Changes to a minibinder against a YdhG-like domain-containing protein

The target is a YdhG-like domain-containing protein: MKNYAAKTIDEYIAHASKGAQPKLKELRKLIQLTIPEAEESIKWGIPFYMYHGMLGGFSVFKSHISFGLGGPRLSAKLRADLLKKGYETGAKIIQIKFNQKIPTAVIKGILKNQARINKAQKGINK

The starting minibinder is: SSKDEYLKKAALKYLKMMEKEGLIPSEFLKYLAKKYSASELLEFIYEWFGVTIKELIEIVEKQ

Predicted structure:
Amino acid sequence: MKNYAAKTIDEYIAHASKGAQPKLKELRKLIQLTIPEAEESIKWGIPFYMYHGMLGGFSVFKSHISFGLGGPRLSAKLRADLLKKGYETGAKIIQIKFNQKIPTAVIKGILKNQARINKAQKGINK
Amino acid sequence: SSKDEYLKKAALKYLKMMEKEGLIPSEFLKYLAKKYSASELLEFIYEWFGVTIKELIEIVEKQ
């Protein structure tokens, strides 16, 4: 995986392994459908999303992708619930294996909540 | 020897722990280490892992 030189998310996905590409496209589509106004870019060598501030991002590994939160850490309860469903996590990371379903409801909720927080902070004078 | 050198070593030590846990790939760690300054790595760690500078220092100094 030599995609840290990618300048666009299209390039990032194209440089990923063939096994990873469908899951990366699926996660990208989910983010775009959830927050259509979010801006895509490459930051830190990986896909990054901005919507009135940092929304989140994702990265690819040999056998999984990681969805990174733009806001607060995952609660201990949510991490425990995700683990019961087979998802490994870090403080602000959800891991999704290439053959594993994206935890769509969880990720949509995270994205929408962060978008609300960001917009409220940036749109004070609306 | 400088504060920046100390902080960069601490950031890379933390990222090496994350690599060992499978949370970042080895090639990504090499890219970050080569490309970015101490302050940029600390910003990445906060944004991606949610770990403040204070927490980072505590974590890496416990080793």

Every structure described here, and every gain, loss or tie in binding, comes from computation rather than measurement.

F49Y yields a binder predicted to grip the target about as firmly as the starting design, which is our template until a mutant improves on it. The change adds a hydroxyl to an aromatic ring in the binder's third helix. Neither version can be placed reliably on the target, so there are no contacts to compare, and Phe49 stays.

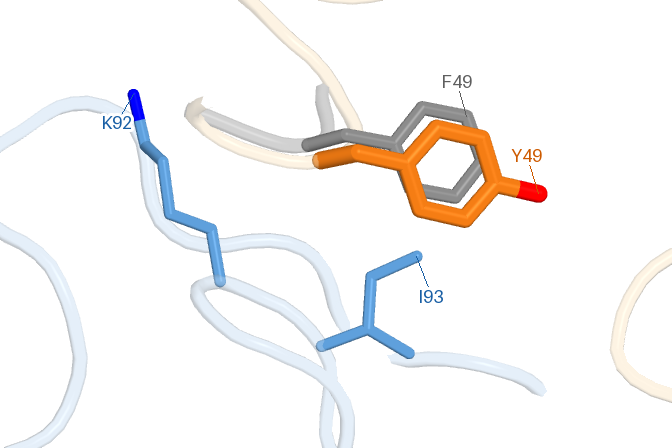
Close-up of F49Y, with the old side chain in gray, the new one in orange, and target Lys92 and Ile93 in blue. Dashes in these pictures mark polar contacts in a single prediction; the discussion ignores those that don't recur across predictions.

For the L23K mutant, computed binding is on par with that of the template. A hydrophobic loop residue becomes a flexible, positively charged one, but the binder still has no well-defined position on the target. The change is not kept.

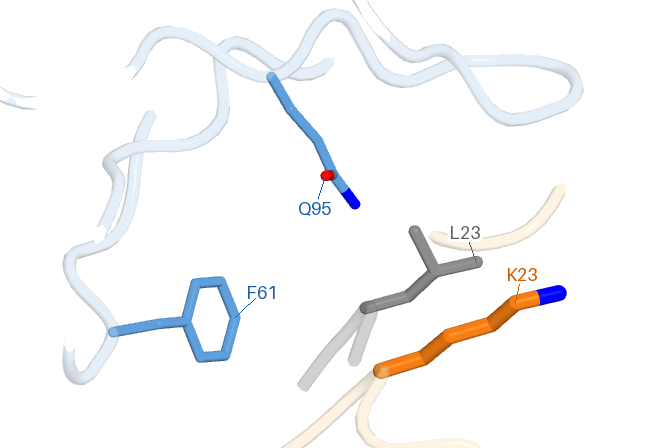
L23K, shown with target Phe61 and Gln95.

It seems from the prediction that the I24L mutant binds about as strongly as the template. This change, in the same loop, only moves the branch point of an aliphatic side chain. How the two proteins meet remains uncertain, and Ile24 stays.

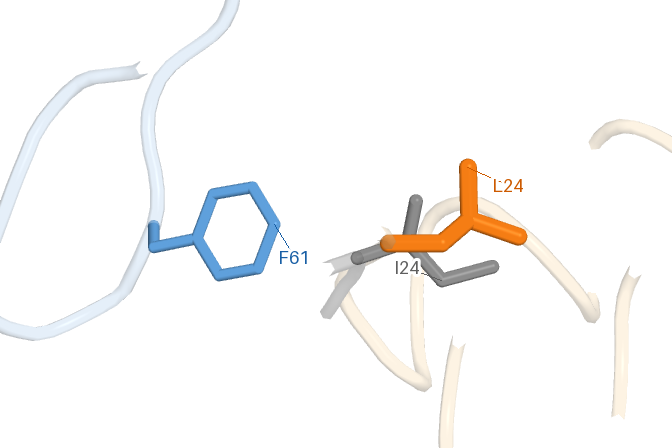
I24L, shown with target Phe61.

Mutant E47F shows a large gain in predicted affinity. With glutamate at this position in the third helix, the binder had no reliable placement. With phenylalanine it settles into a defined one, the new residue lying against target Trp44, Phe48, Gly56, Gly68, Leu69 and Gly70. Glycines leave room for a ring to approach the backbone, and the aromatic and aliphatic neighbors offer a nonpolar setting, which probably suits a phenyl group much better than a carboxylate. E47F becomes the template.

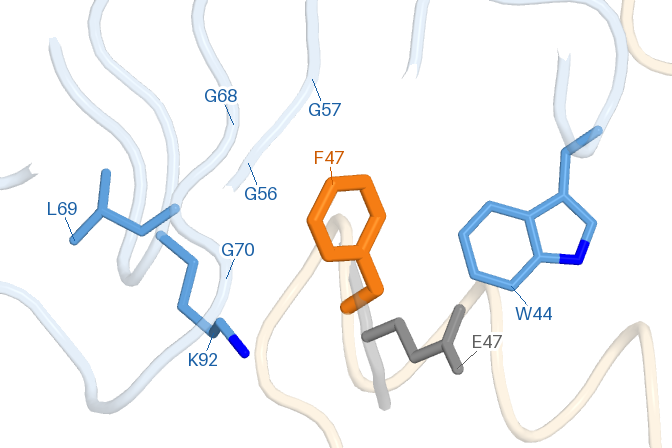
E47F among target Trp44, Gly56, Gly57, Gly68, Leu69, Gly70 and Lys92.

I24L, now made on the E47F template, yields a binder expected to hold the target less firmly. Neither isoleucine nor leucine keeps up a contact with the target, so the interface does not explain the loss, though the loop may prefer the shape of isoleucine. A change that was neutral before the binder had a defined placement now carries a cost, and it is dropped.

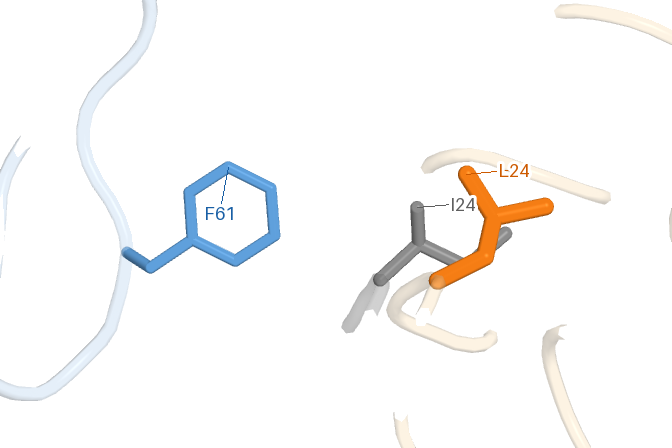
I24L on the E47F template, with target Phe61.

For G50Q, modelled binding is far weaker than that of the template. Binder Gly50, in the loop after the third helix, hydrogen-bonds through its backbone to target Arg73. Glutamine loses that bond and only grazes target Gly70 and Lys92. The effects spread: binder Phe47 trades target Gly56 for Met54, and binder Tyr36 loses its hydrogen bond to the backbone of target Trp44. The loop may need the small size or backbone freedom of glycine, which is retained.

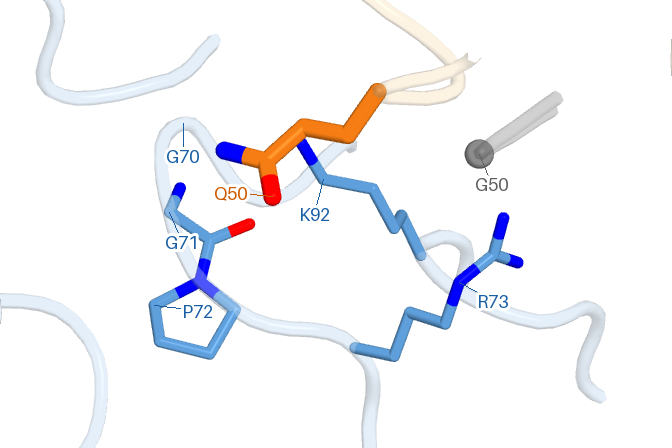
G50Q, with target Gly70, Gly71, Pro72, Arg73 and Lys92.

The G50Y mutant appears, by prediction, to bind far less strongly than the template. With tyrosine replacing the glycine that bonds to target Arg73, the complex no longer has a trustworthy arrangement, so no new contacts can be assigned. Two quite different side chains have now been costly here, which supports the idea that glycine itself is what matters. It stays.

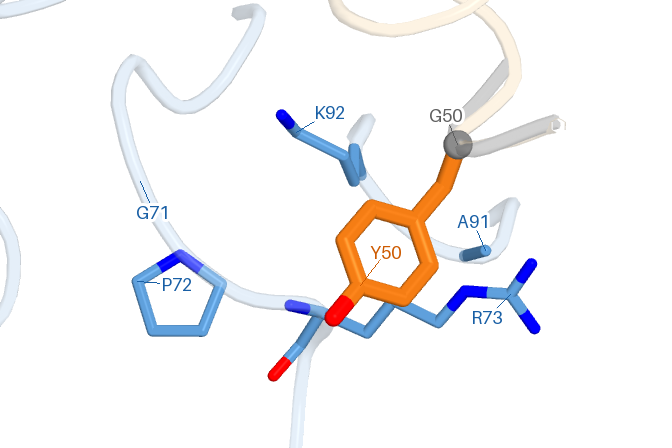
The G50Y mutant laid onto the template's pose, with target Gly71, Pro72, Arg73, Ala91 and Lys92.

Mutant E27W comes out with a loss in computed affinity. Glu27, in the binder's second helix, only brushes target Tyr4, whereas tryptophan rests against it. At the same time, the neighboring binder Phe28 loses its own contact with Tyr4. The large indole seems to displace an existing interaction instead of adding to it, and the change is set aside.

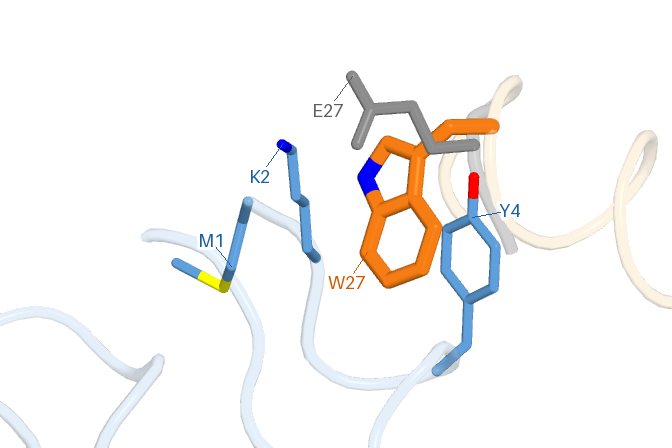
E27W, with target Met1, Lys2 and Tyr4.

Y46E yields a binder predicted to grip the target about as firmly as the template does. A glutamate in the third helix near target Lys92 might look like a chance for a salt bridge, but it makes only the same glancing contact as the tyrosine. Nearby opposite charges do not necessarily pair. The template keeps Tyr46.

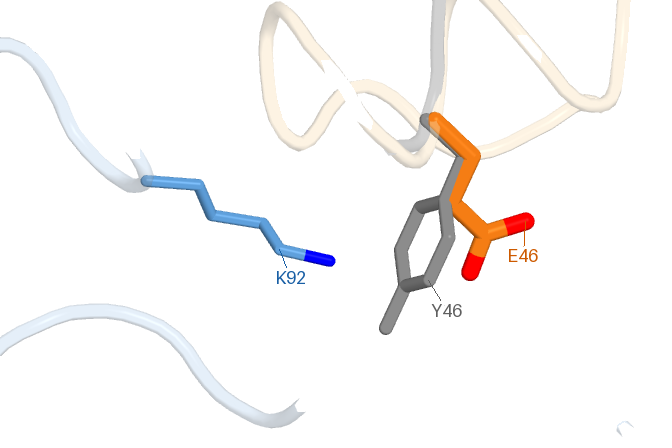
Y46E, shown with target Lys92.

With L23R, predicted binding is level with that of the template. Binder Leu23 has a marginal contact with target Phe61, and arginine finds no lasting partner on the target. That light touch apparently contributes little, and with nothing gained the template is unchanged.

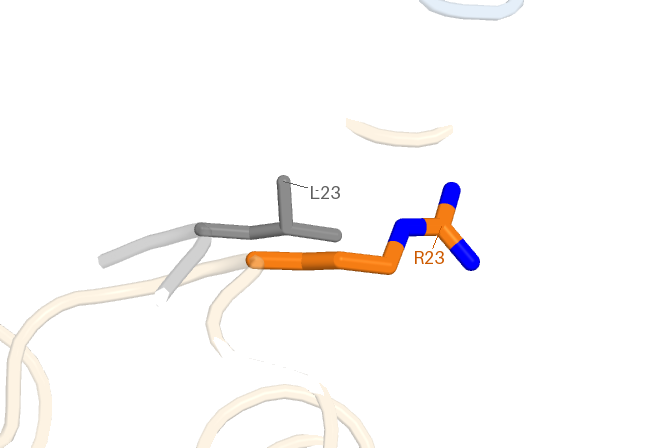
L23R, with no target residue close enough to be drawn.

The model suggests that the F44V mutant binds far less strongly than the template. Phe44, in the binder's third helix, lies against target Trp44. Valine still reaches it, but the hydrogen bonds to that tryptophan from binder Tyr36 and the backbone of binder Glu40 disappear, and a new contact from binder Tyr31 does not compensate. Valine offers less surface and is less at home in a helix, so it plausibly loosens the whole fit around Trp44. Phe44 stays.

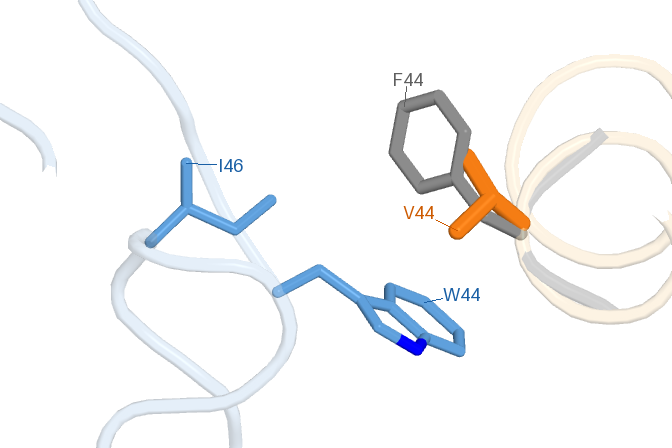
F44V, with target Trp44 and Ile46.

Mutant E27Q registers essentially no change in predicted affinity. Glutamine removes the charge while keeping the size, preserves the light contact with target Tyr4, and adds equally faint ones with target Met1 and Lys2. Unlike tryptophan, it leaves binder Phe28 against Tyr4, which suggests that bulk matters more than charge here. The template keeps Glu27.

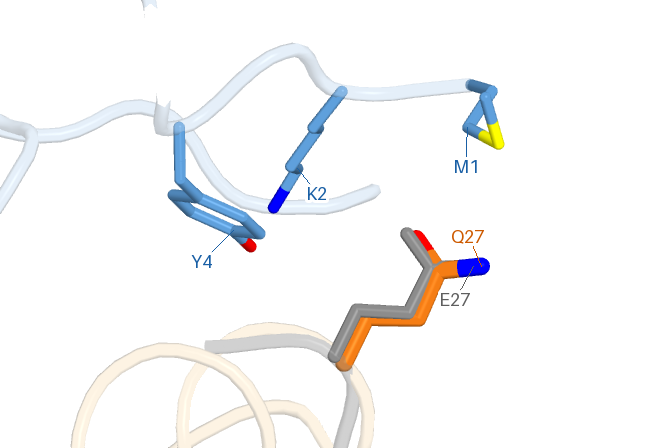
E27Q, with target Met1, Lys2 and Tyr4.

E40K yields a binder expected to hold the target far less firmly than the template. Glu40, in the binder's third helix, makes a backbone hydrogen bond to target Trp44, while lysine scarcely meets that residue. Binder Glu43 also loses its salt bridge with target Lys43, and binder Phe47 slips away from target Gly68. Lysine has the same backbone atoms to offer, so the effect is presumably indirect, perhaps a shift of the helix caused by reversing a charge in the neighborhood of target Lys43. The change is discarded.

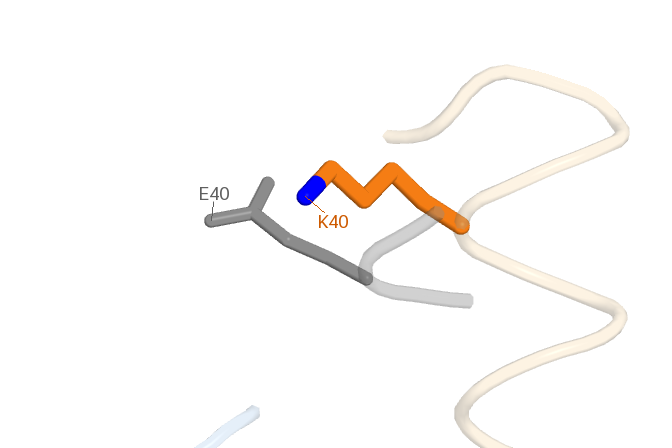
E40K, with no target residue near enough to appear.

For E43M, computed binding is comparable to that of the template. Binder Glu43 pairs with target Lys43 and lies against target Trp44 and Met54, and methionine keeps only the Trp44 contact. The hydrogen bond from binder Tyr36 also goes, as do the contacts of binder Phe47 with target Phe48 and Gly56. In exchange, Phe47 reaches target Met54, and binder Trp48 reaches target Phe48 and Gly57. The new packing may offset the losses, and neither polar link looks indispensable on its own. Glu43 stays.

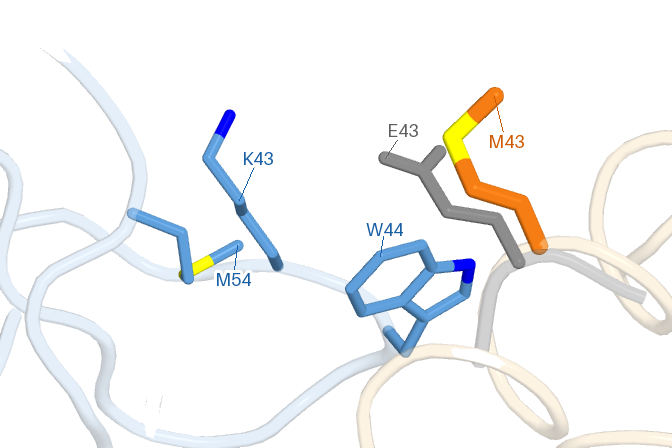
E43M, with target Lys43, Trp44 and Met54.

It seems from the prediction that the F44Y mutant binds less strongly than the template. Tyrosine still sits against target Trp44, but binder Tyr31 loses contact with target Gly45, and binder Tyr36 loses its bond to the Trp44 backbone. The extra hydroxyl probably crowds a close-fitting cluster. The cost is smaller than with valine, consistent with a site that favors a ring and prefers it unsubstituted. Phe44 is retained.

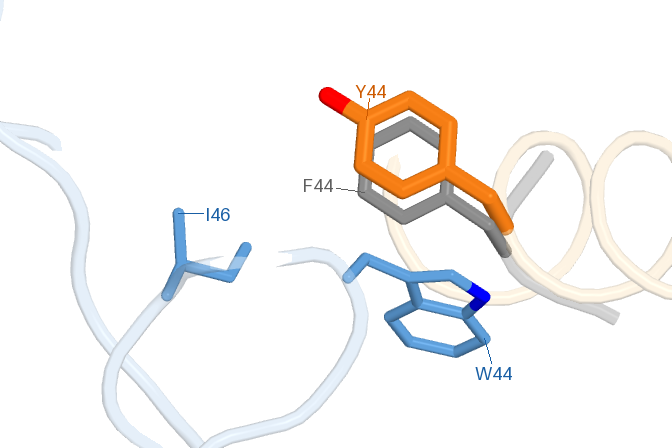
F44Y, with target Trp44 and Ile46.

Mutant E55F shows a large loss in modelled affinity. Glu55, in the binder's fourth helix, forms a salt bridge with target Arg73, and phenylalanine makes no persistent target contact in its place. The same substitution that helped at position 47 here removes a charge pair and apparently finds nowhere to bury its ring. Together with the Gly50 mutants, this points to target Arg73 as an important anchor. Glu55 stays.

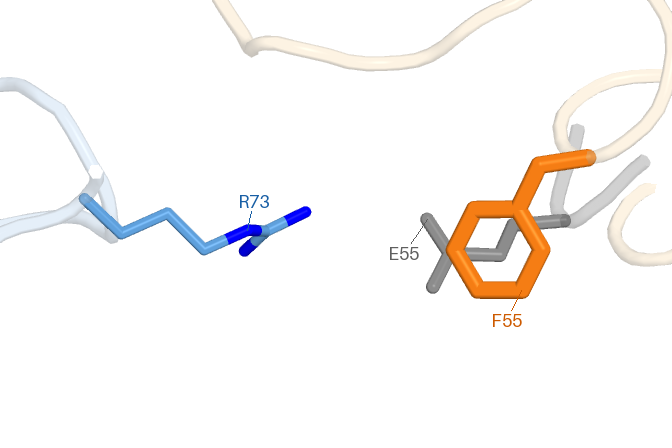
E55F, shown with target Arg73.

L23V yields a binder predicted to grip the target less firmly than the template. Valine skims target Phe61 just as leucine does, and binder Phe47 gains a contact with target Met54, so the contacts do not account for the loss. Since arginine was tolerated on this template, branching close to the backbone may be what the loop dislikes. Leu23 is kept.

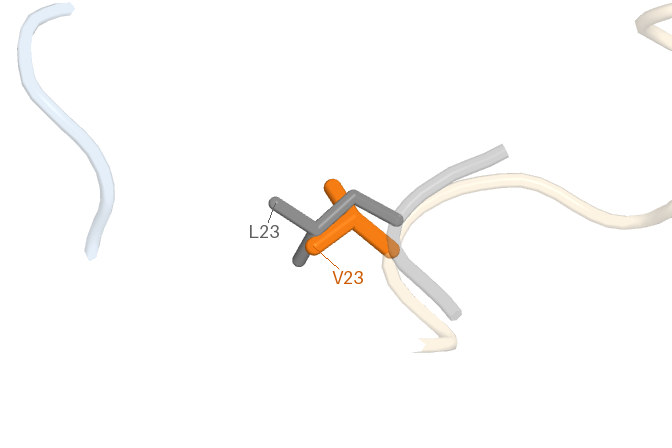
L23V, with no target residue within drawing range.

For F47Y, computed binding is weaker than that of the template. Tyrosine keeps the contact with target Trp44, picks up target Met54 and makes a backbone hydrogen bond to target Lys92. However, it gives up the packing against target Phe48, Gly56, Gly68, Leu69 and Gly70. The likely reason is that this snug, nonpolar site accommodates a hydroxyl poorly, so the ring shifts. Phe47 stays.

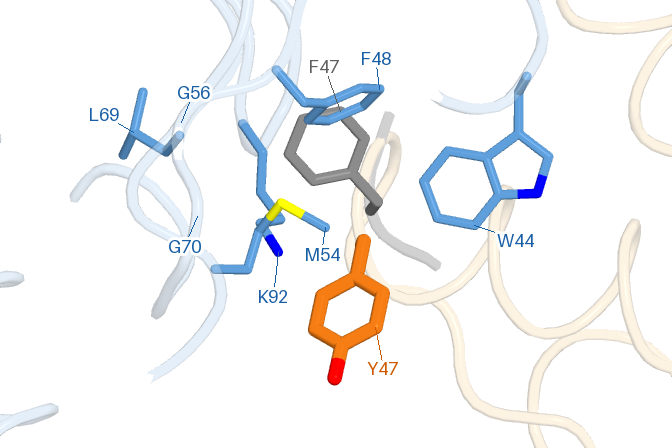
F47Y among target Trp44, Phe48, Met54, Gly56, Leu69, Gly70 and Lys92.

The model suggests that the F28H mutant binds far more strongly than the template. Phe28, in the binder's second helix, lies against target Tyr4 and Ile46. Histidine keeps Tyr4, gives up Ile46 and forms a hydrogen bond to the backbone of target Trp44. Binder Glu27 also settles against Tyr4, while binder Phe47 loses its contact with target Gly68. The imidazole probably helps because it remains a flat ring for Tyr4 while satisfying a backbone group, which phenylalanine's side chain cannot do. F28H is carried forward.

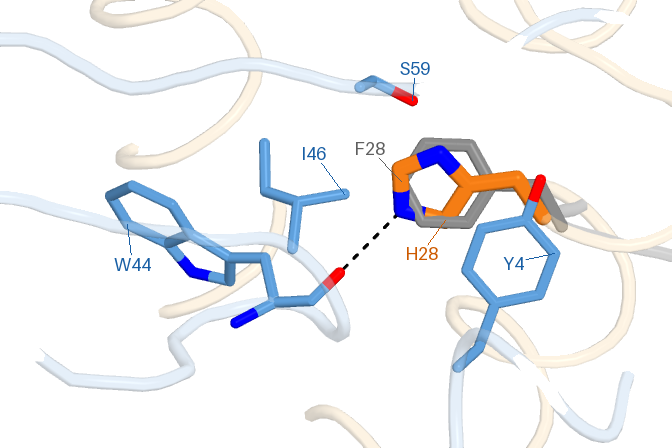
F28H, with target Tyr4, Trp44, Ile46 and Ser59.

The best design overall is F28H/E47F, which is predicted to bind far better than the starting design and has a confidently modelled interface.

Its sequence is: SSKDEYLKKAALKYLKMMEKEGLIPSEHLKYLAKKYSASELLEFIYFWFGVTIKELIEIVEKQ

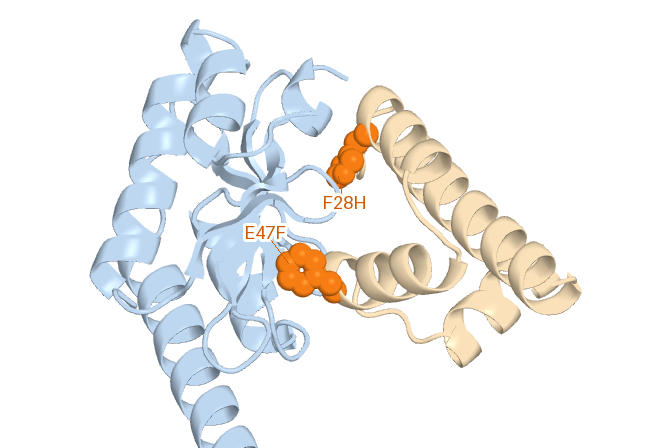
The whole final complex, with the target in pale blue, the binder in pale orange, and the side chains changed by F28H/E47F as orange spheres.

What the predictions favor against this target is an aromatic core with well-placed polar contacts around it. Binder position 47 does best with phenylalanine, which in the final complex meets target Trp44, Phe48, Met54, Gly56 and Gly70. Tyrosine is poorer there, and glutamate far poorer. Beside it, binder Trp48 covers target Ile46, Phe58, Ser59, Ser66, Gly68 and Ile93, although no mutant tests its contribution.

Target Trp44 is the other focus, through both its ring and its backbone. Binder Leu32, Tyr36, Glu43 and Phe44 gather around it, while His28, Tyr36 and the backbone of Glu40 supply hydrogen bonds. Among the residues tried, the predictions favor phenylalanine at binder position 44, glutamate at 40, and the small, hydrogen-bonding ring of histidine at 28. Toward target Arg73, they favor glycine at binder position 50 for its backbone bond and an acidic side chain at 55 for the salt bridge.

Binder positions 23, 27, 43 and 46 each tolerate at least one substitution, though none brings a predicted gain. The changes to avoid are a bulky side chain in place of Gly50, a hydroxyl on Phe44 or Phe47, a small branched residue at 44, a charge reversal at 40, a hydrophobic replacement for Glu55, and a large ring at 27. Even conservative changes in the binder's loop, such as L23V and I24L, can lower predicted affinity despite having little or no contact with the target.